Editing a nanobody against a bacterial MbtH domain protein

The surface that this nanobody covered on its target, a bacterial MbtH domain protein, was built from a short strand, a neighbouring helix and the loops around them. The strand offered backbone groups for hydrogen bonding, the helix mixed aliphatic and charged side chains, and tryptophans lay on and beside both.

The target sequence: MNNPFDNESGEFVVLINDEGQHSLWPTFRETPKGWRIAFGEGGRSRAECLGYIEQAWTDIRPLSLRA

The starting nanobody: QVQLVESGGGLVQAGGSLRLSCAASGSTSSIIFMGWYRQAPGKQRELVATITRGGRTNYADSVKGRFTISRDNAKNTVYLQMNSLKPEDTAVYYCRHIDVTGVPGNDYWGQGTQVTVSS

This is the structural model for those sequences.
């Protein structure tokens, strides 16, 4: 079964939530409630989006769990 | 879809060293963050060290200078070299990988490996 999140030639955005968590998301799916586009509006390559996440998500702990 | 297997734990005297390994299998192309957590009895699980797909590392202050996280891309394996071990390092150590596909993404955890540091 093909997983759209693994499609190397797909178009993606990076989503972020209020906890600072980031996600790779295919552009053809609606943005889920509680998440917003942080990068790649209009669609970017999978590699660009993953590179953004690696750079931007510097502390992987949820914000609500930080003292 | 991703399975993590830890190894390398055991009993060691204070001042000693151990090297933990975490071998990953399955589809790992969207895993950006890999790392080690630990949990001592009666305490909350805490972050020990992380390494990113590009090689950037971060360490908890309590282990900085003593522990080194690294990875071998060819073996799909993440290591934690633990030097100058203290009794306070006694805990179950867990490997964690974060797959960034999904909302929220998937956390993959190993079963844990016990590290016991005797004085």

Residues were numbered sequentially along each chain, without an antibody numbering scheme. At the start, the binder's CDR3 loop ran along target Ser23, Leu24 and Trp25, while CDR1 and CDR2 met the target helix between Arg46 and Glu54. A script chose the edits, and each trial was made on the running best and compared with it. Every structure and every effect on binding described here was computed, so each is a plausible estimate and none is a measurement.

1. The first trial was G102S, in CDR3, where the binder's glycine made a backbone hydrogen bond to target Ser23. Predicted affinity decreased, and the starting design remained the running best. The edited binder could not be placed on the target with confidence, so there were no new contacts to interpret. Glycine fits tight spaces and unusual backbone angles, and the loop may have needed either property here.

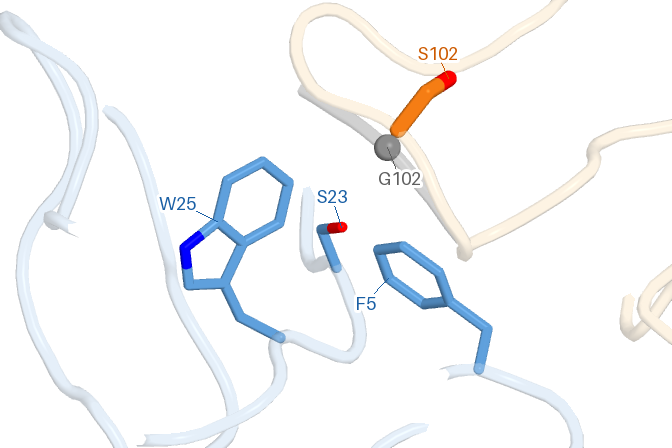
The G102S edit, with the old residue in gray, the new side chain in orange, and target Phe5, Ser23 and Trp25 in blue. The close-ups each come from a single predicted structure, whose polar contacts are dashed; some don't hold up in repeat predictions, and the text doesn't count them.

2. V100L lengthened a CDR3 valine that paired its backbone with that of target Leu24 and rested against target Ile53. This design came out behind in the prediction and was dropped. Its position on the target was uncertain. Valine favors an extended backbone, and the longer leucine may have fitted poorly into the space beside the paired strands.

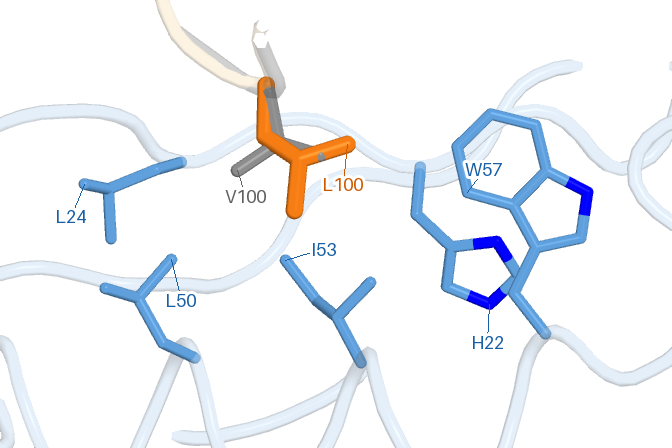
V100L among target His22, Leu24, Leu50, Ile53 and Trp57.

3. In CDR2, G54S replaced a glycine whose backbone was hydrogen bonded to target Glu54. Predicted affinity stayed about the same, and the edit was not kept. The serine preserved the backbone bond and added one from its hydroxyl to the same glutamate. Such a bond can yield little overall, since both partners give up water to form it, and that may have happened here.

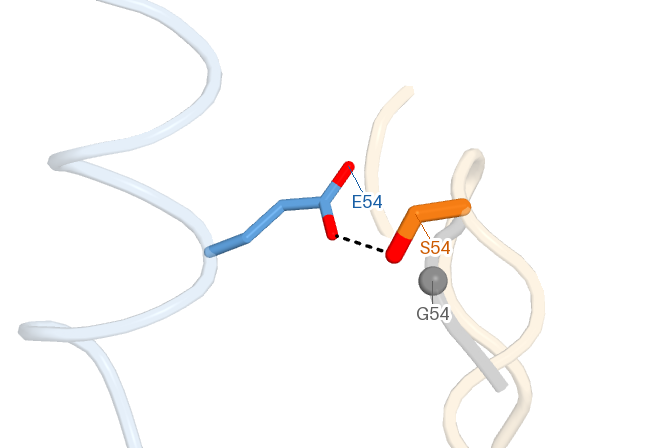
G54S beside target Glu54.

4. V103A shortened a CDR3 valine that lay against target Trp25, Pro32 and Trp35. Predicted affinity increased, and this design became the running best. Binder Ala103 still met both tryptophans but no longer reached the proline, and binder Val100 lost a backbone hydrogen bond to target Ser23. Those losses did not explain the gain, although a methyl group may have sat between the rings with less crowding.

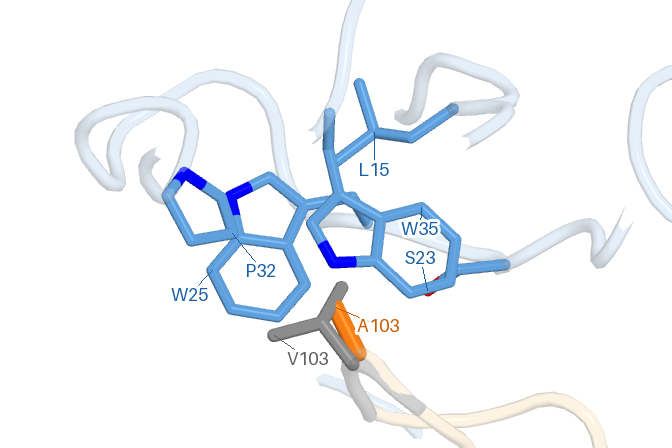
V103A with target Trp25, Pro32 and Trp35.

5. Next, A103S put a hydroxyl on that alanine, which touched target Trp25 and Trp35. The serine version came out behind in the prediction, so alanine stayed. Binder Ser103 only grazed target Trp25, although the bond from binder Val100 to target Ser23 returned. The aromatic patch probably suited a small nonpolar group better than a polar one.

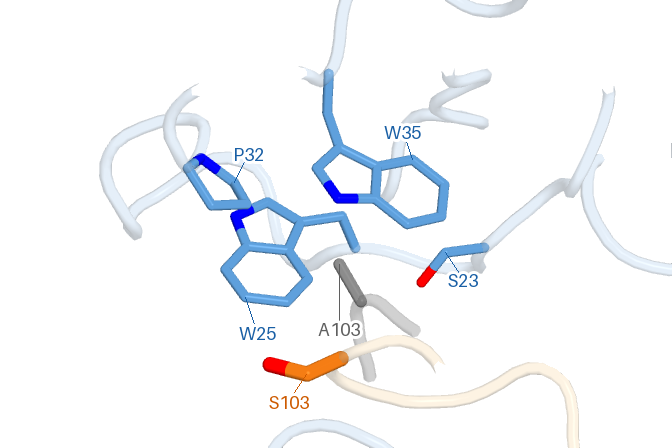
A103S near target Ser23, Trp25, Pro32 and Trp35.

6. T101V/A103V changed two CDR3 residues: Thr101, which leaned on target Phe5, and Ala103, at target Trp25 and Trp35. Predicted affinity decreased, and neither edit was carried forward. Binder Val101 reached target Leu24 as well as Phe5, binder Val103 regained target Pro32, and binder Val100 again bonded to target Ser23. Undoing the alanine edit could have accounted for the decline, but the effect at position 101 was not tested on its own.

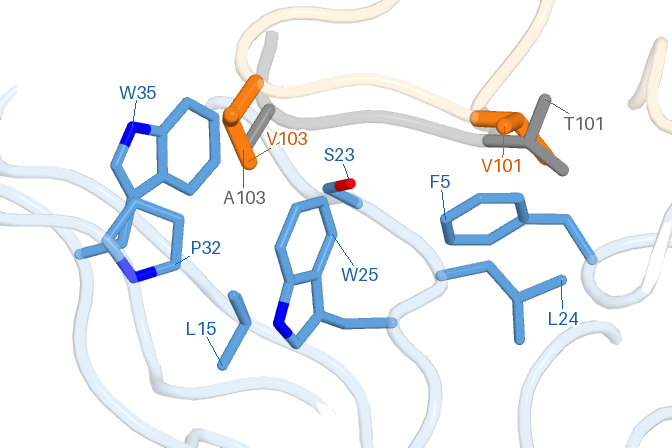
T101V/A103V with target Phe5, Leu24, Trp25, Pro32 and Trp35.

7. In CDR1, I32L moved the branch point of a side chain that sat against target Leu50 and Glu54. The prediction came out about level, and the running best kept its isoleucine. Leucine held the same contacts and also reached target Ile53. This part of the helix apparently accepted either shape, with no clear reward for the extra reach.

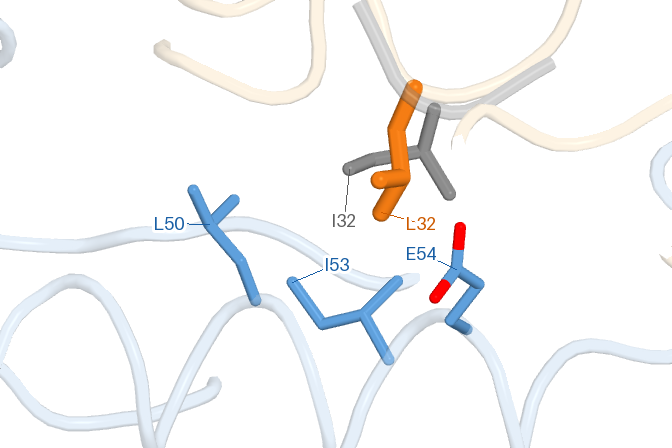
I32L against target Leu50, Ile53 and Glu54.

8. V100A/A103Y shrank one CDR3 residue and enlarged another. Binder Val100 had paired with target Leu24 and touched target Ile53 and Trp57, while binder Ala103 had met target Trp25 and Trp35. Predicted affinity decreased sharply, and the pair was discarded. No reliable arrangement of the complex emerged. Alanine may have left a hydrophobic gap, tyrosine may have been too large for the tryptophan patch, or both.

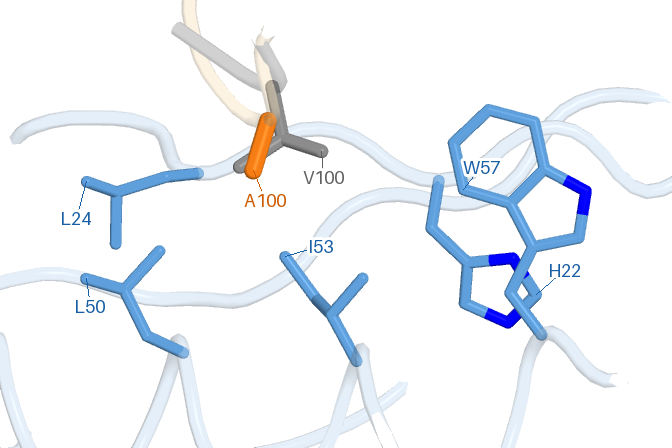
The V100A edit of this pair, with target His22, Leu24, Leu50, Ile53 and Trp57.

9. F33N/R53Y altered CDR1 and CDR2 together. Binder Phe33 had nestled against target Ile53, Trp57 and Ile60, whereas binder Arg53 had only brushed target Leu50 and Glu54. The design came out far behind in the prediction and was set aside, with no trustworthy placement on the target. Trading an aromatic ring for a small polar amide on a hydrophobic patch was a plausible cause, though the tyrosine could also have contributed.

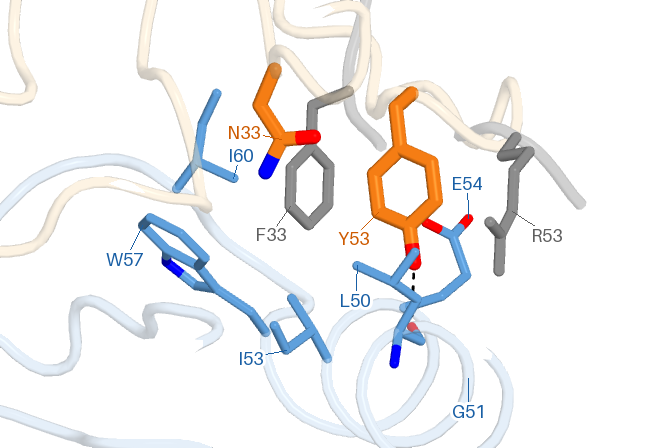
F33N/R53Y with target Leu50, Ile53, Glu54, Trp57 and Ile60.

10. G54S/T101S placed serines at binder Gly54, whose backbone bonded to target Glu54, and binder Thr101, which touched target Phe5. Predicted affinity increased greatly, and both edits joined Ala103 in the running best. Binder Ser54 added a side-chain hydrogen bond to the glutamate, and Ser101 stayed against the phenylalanine. Elsewhere, binder Ser30 gained a hydrogen bond to target Arg46, and binder framework residues Tyr37 and Arg45 met target Leu65, suggesting that the whole nanobody had settled a little differently. G54S alone had been neutral on the starting design, but T101S was never tried alone, so the gain belonged to the pair.

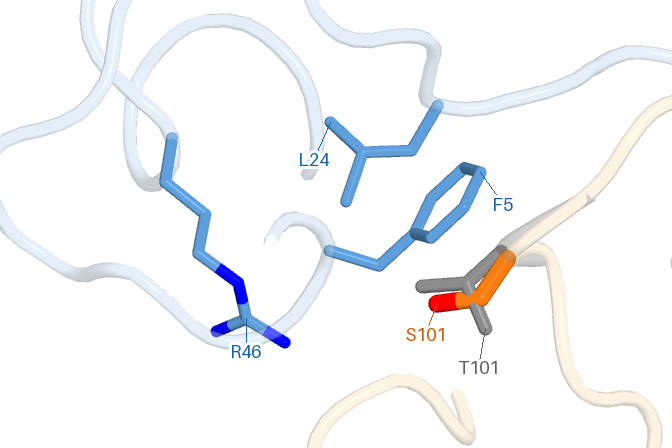
The T101S edit of this pair, with target Phe5, Leu24 and Arg46.

11. V100L was then made on the new running best, where the valine paired with target Leu24 and lay against target Ile53 and Trp57. There was a large decrease in predicted affinity, and valine was retained. The complex again could not be modelled with confidence. Leucine had now fallen behind on two backgrounds, which suggested a site closely fitted to valine's shape.

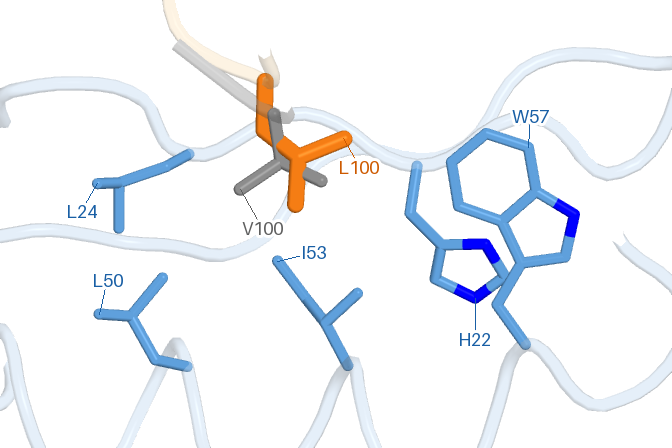
V100L surrounded by target His22, Leu24, Leu50, Ile53 and Trp57.

12. In CDR3, G102W/D107Q replaced the glycine bonded to target Ser23 and an aspartate that just skimmed target Pro62. The prediction put this design far behind, and it was not kept. Binder Trp102 preserved the backbone bond and reached target Phe5, while Gln107 found no lasting partner. Binder Val100 regained its bond to target Ser23, but binder Phe33 lost target Glu54, and binder Tyr37 lost target Pro62 and Leu65. The bulky ring may have tilted the nanobody away from those contacts, although the two edits were not separated.

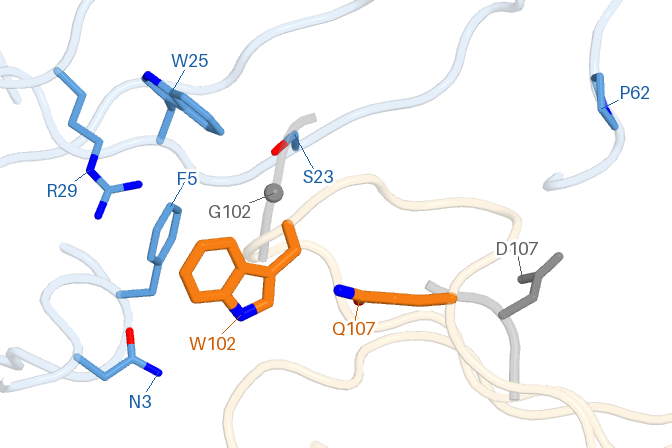
G102W/D107Q with target Phe5, Ser23, Trp25 and Pro62.

13. I32G removed the CDR1 side chain that covered target Leu50 and Glu54. Predicted affinity decreased steeply, leaving the running best unchanged. The glycine made no consistent contact with the target. It probably left the helix surface uncovered, and it may also have loosened the loop carrying binder Phe33.

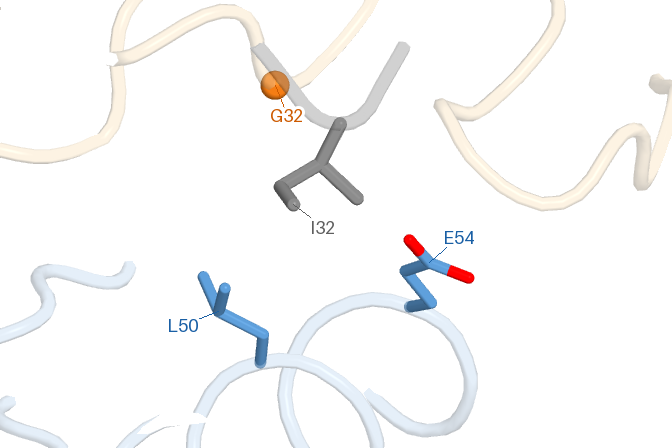
I32G opposite target Leu50 and Glu54.

14. S101K put a long, positively charged side chain in place of the CDR3 serine beside target Phe5. The lysine design came out behind in the prediction, and serine stayed. Binder Lys101 still touched the phenylalanine and formed a salt bridge with target Asp6, but binder Ser30 lost its bond to target Arg46, and binder Tyr37 parted from target Pro62. The salt bridge seemingly did not repay the disturbance elsewhere.

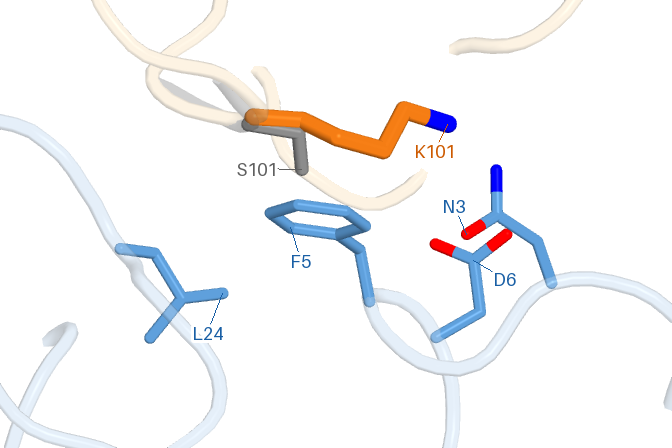
S101K near target Asn3, Phe5, Asp6 and Leu24.

15. S54L replaced the CDR2 serine that held target Glu54 through both backbone and hydroxyl. Predicted affinity decreased, and the edit was dropped. Leucine kept the backbone bond and lay against the glutamate, but the hydroxyl's bond was gone. Binder Phe33, Tyr37 and Trp109 also lost contact with target Glu54, Leu65 and Pro62, respectively. Since glycine and serine had earlier been about equal here, greasy bulk beside a charged group was a likelier cause than the missing hydroxyl alone.

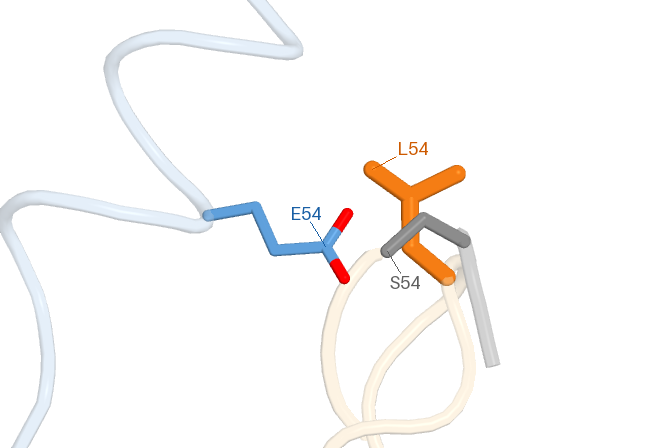
S54L next to target Glu54.

16. I32V trimmed a carbon from the CDR1 isoleucine resting on target Leu50 and Glu54. This design came out ahead in the prediction and became the running best. Binder Val32 kept contact with the glutamate and gave up the leucine, so the contacts offered no clear explanation. Perhaps a compact branched side chain fitted more easily than isoleucine or leucine while giving support that glycine could not.

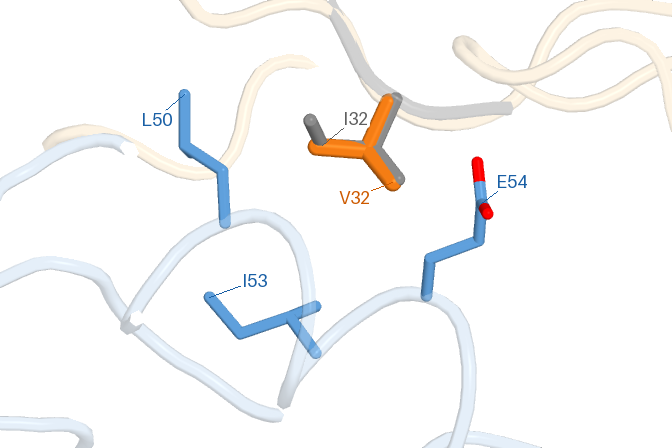
I32V with target Leu50, Ile53 and Glu54.

The best design overall carried I32V/G54S/T101S/V103A. It came out far ahead of the starting nanobody in the prediction, and its interface was modelled with confidence.

The final sequence: QVQLVESGGGLVQAGGSLRLSCAASGSTSSIVFMGWYRQAPGKQRELVATITRSGRTNYADSVKGRFTISRDNAKNTVYLQMNSLKPEDTAVYYCRHIDVSGAPGNDYWGQGTQVTVSS

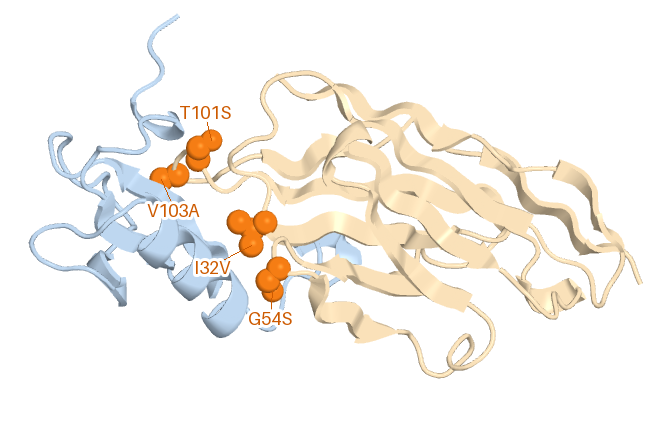
The whole final complex, with the target in pale blue, the binder in pale orange, and the side chains changed by I32V/G54S/T101S/V103A as orange spheres.

What the predictions favored against this target was, first, a CDR3 of compact residues lying close along the strand. Binder Val100 paired with the backbone of target Leu24 while covering target Ile53 and Trp57, and binder Gly102 bonded to target Ser23. The preferred design had a small serine at binder position 101, beside target Phe5, and a small nonpolar alanine at 103, against target Trp25 and Trp35.

On and beside the helix, the predictions favored keeping the binder's aromatic Phe33 over target Ile53, Trp57 and Ile60, with a short branched side chain at binder position 32. Small polar residues served the charged groups: binder Thr52 and Ser54 bonded to target Glu54, and binder Ser29 and Ser30 to target Arg46. The binder's framework extended the interface over target Pro62 and Leu65.

The binder changes that the predictions disfavored were leucine at 100 or 54, serine at 102 or 103, lysine at 101 and glycine at 32. Designs with large rings at 102 or 103, alanine at 100 or asparagine at 33 fell far behind too, though each of these was tested only within a pair. Added bulk never raised predicted affinity in these trials, even when it made new local contacts, so the predictions favored small, well-fitted side chains around an intact hydrophobic centre.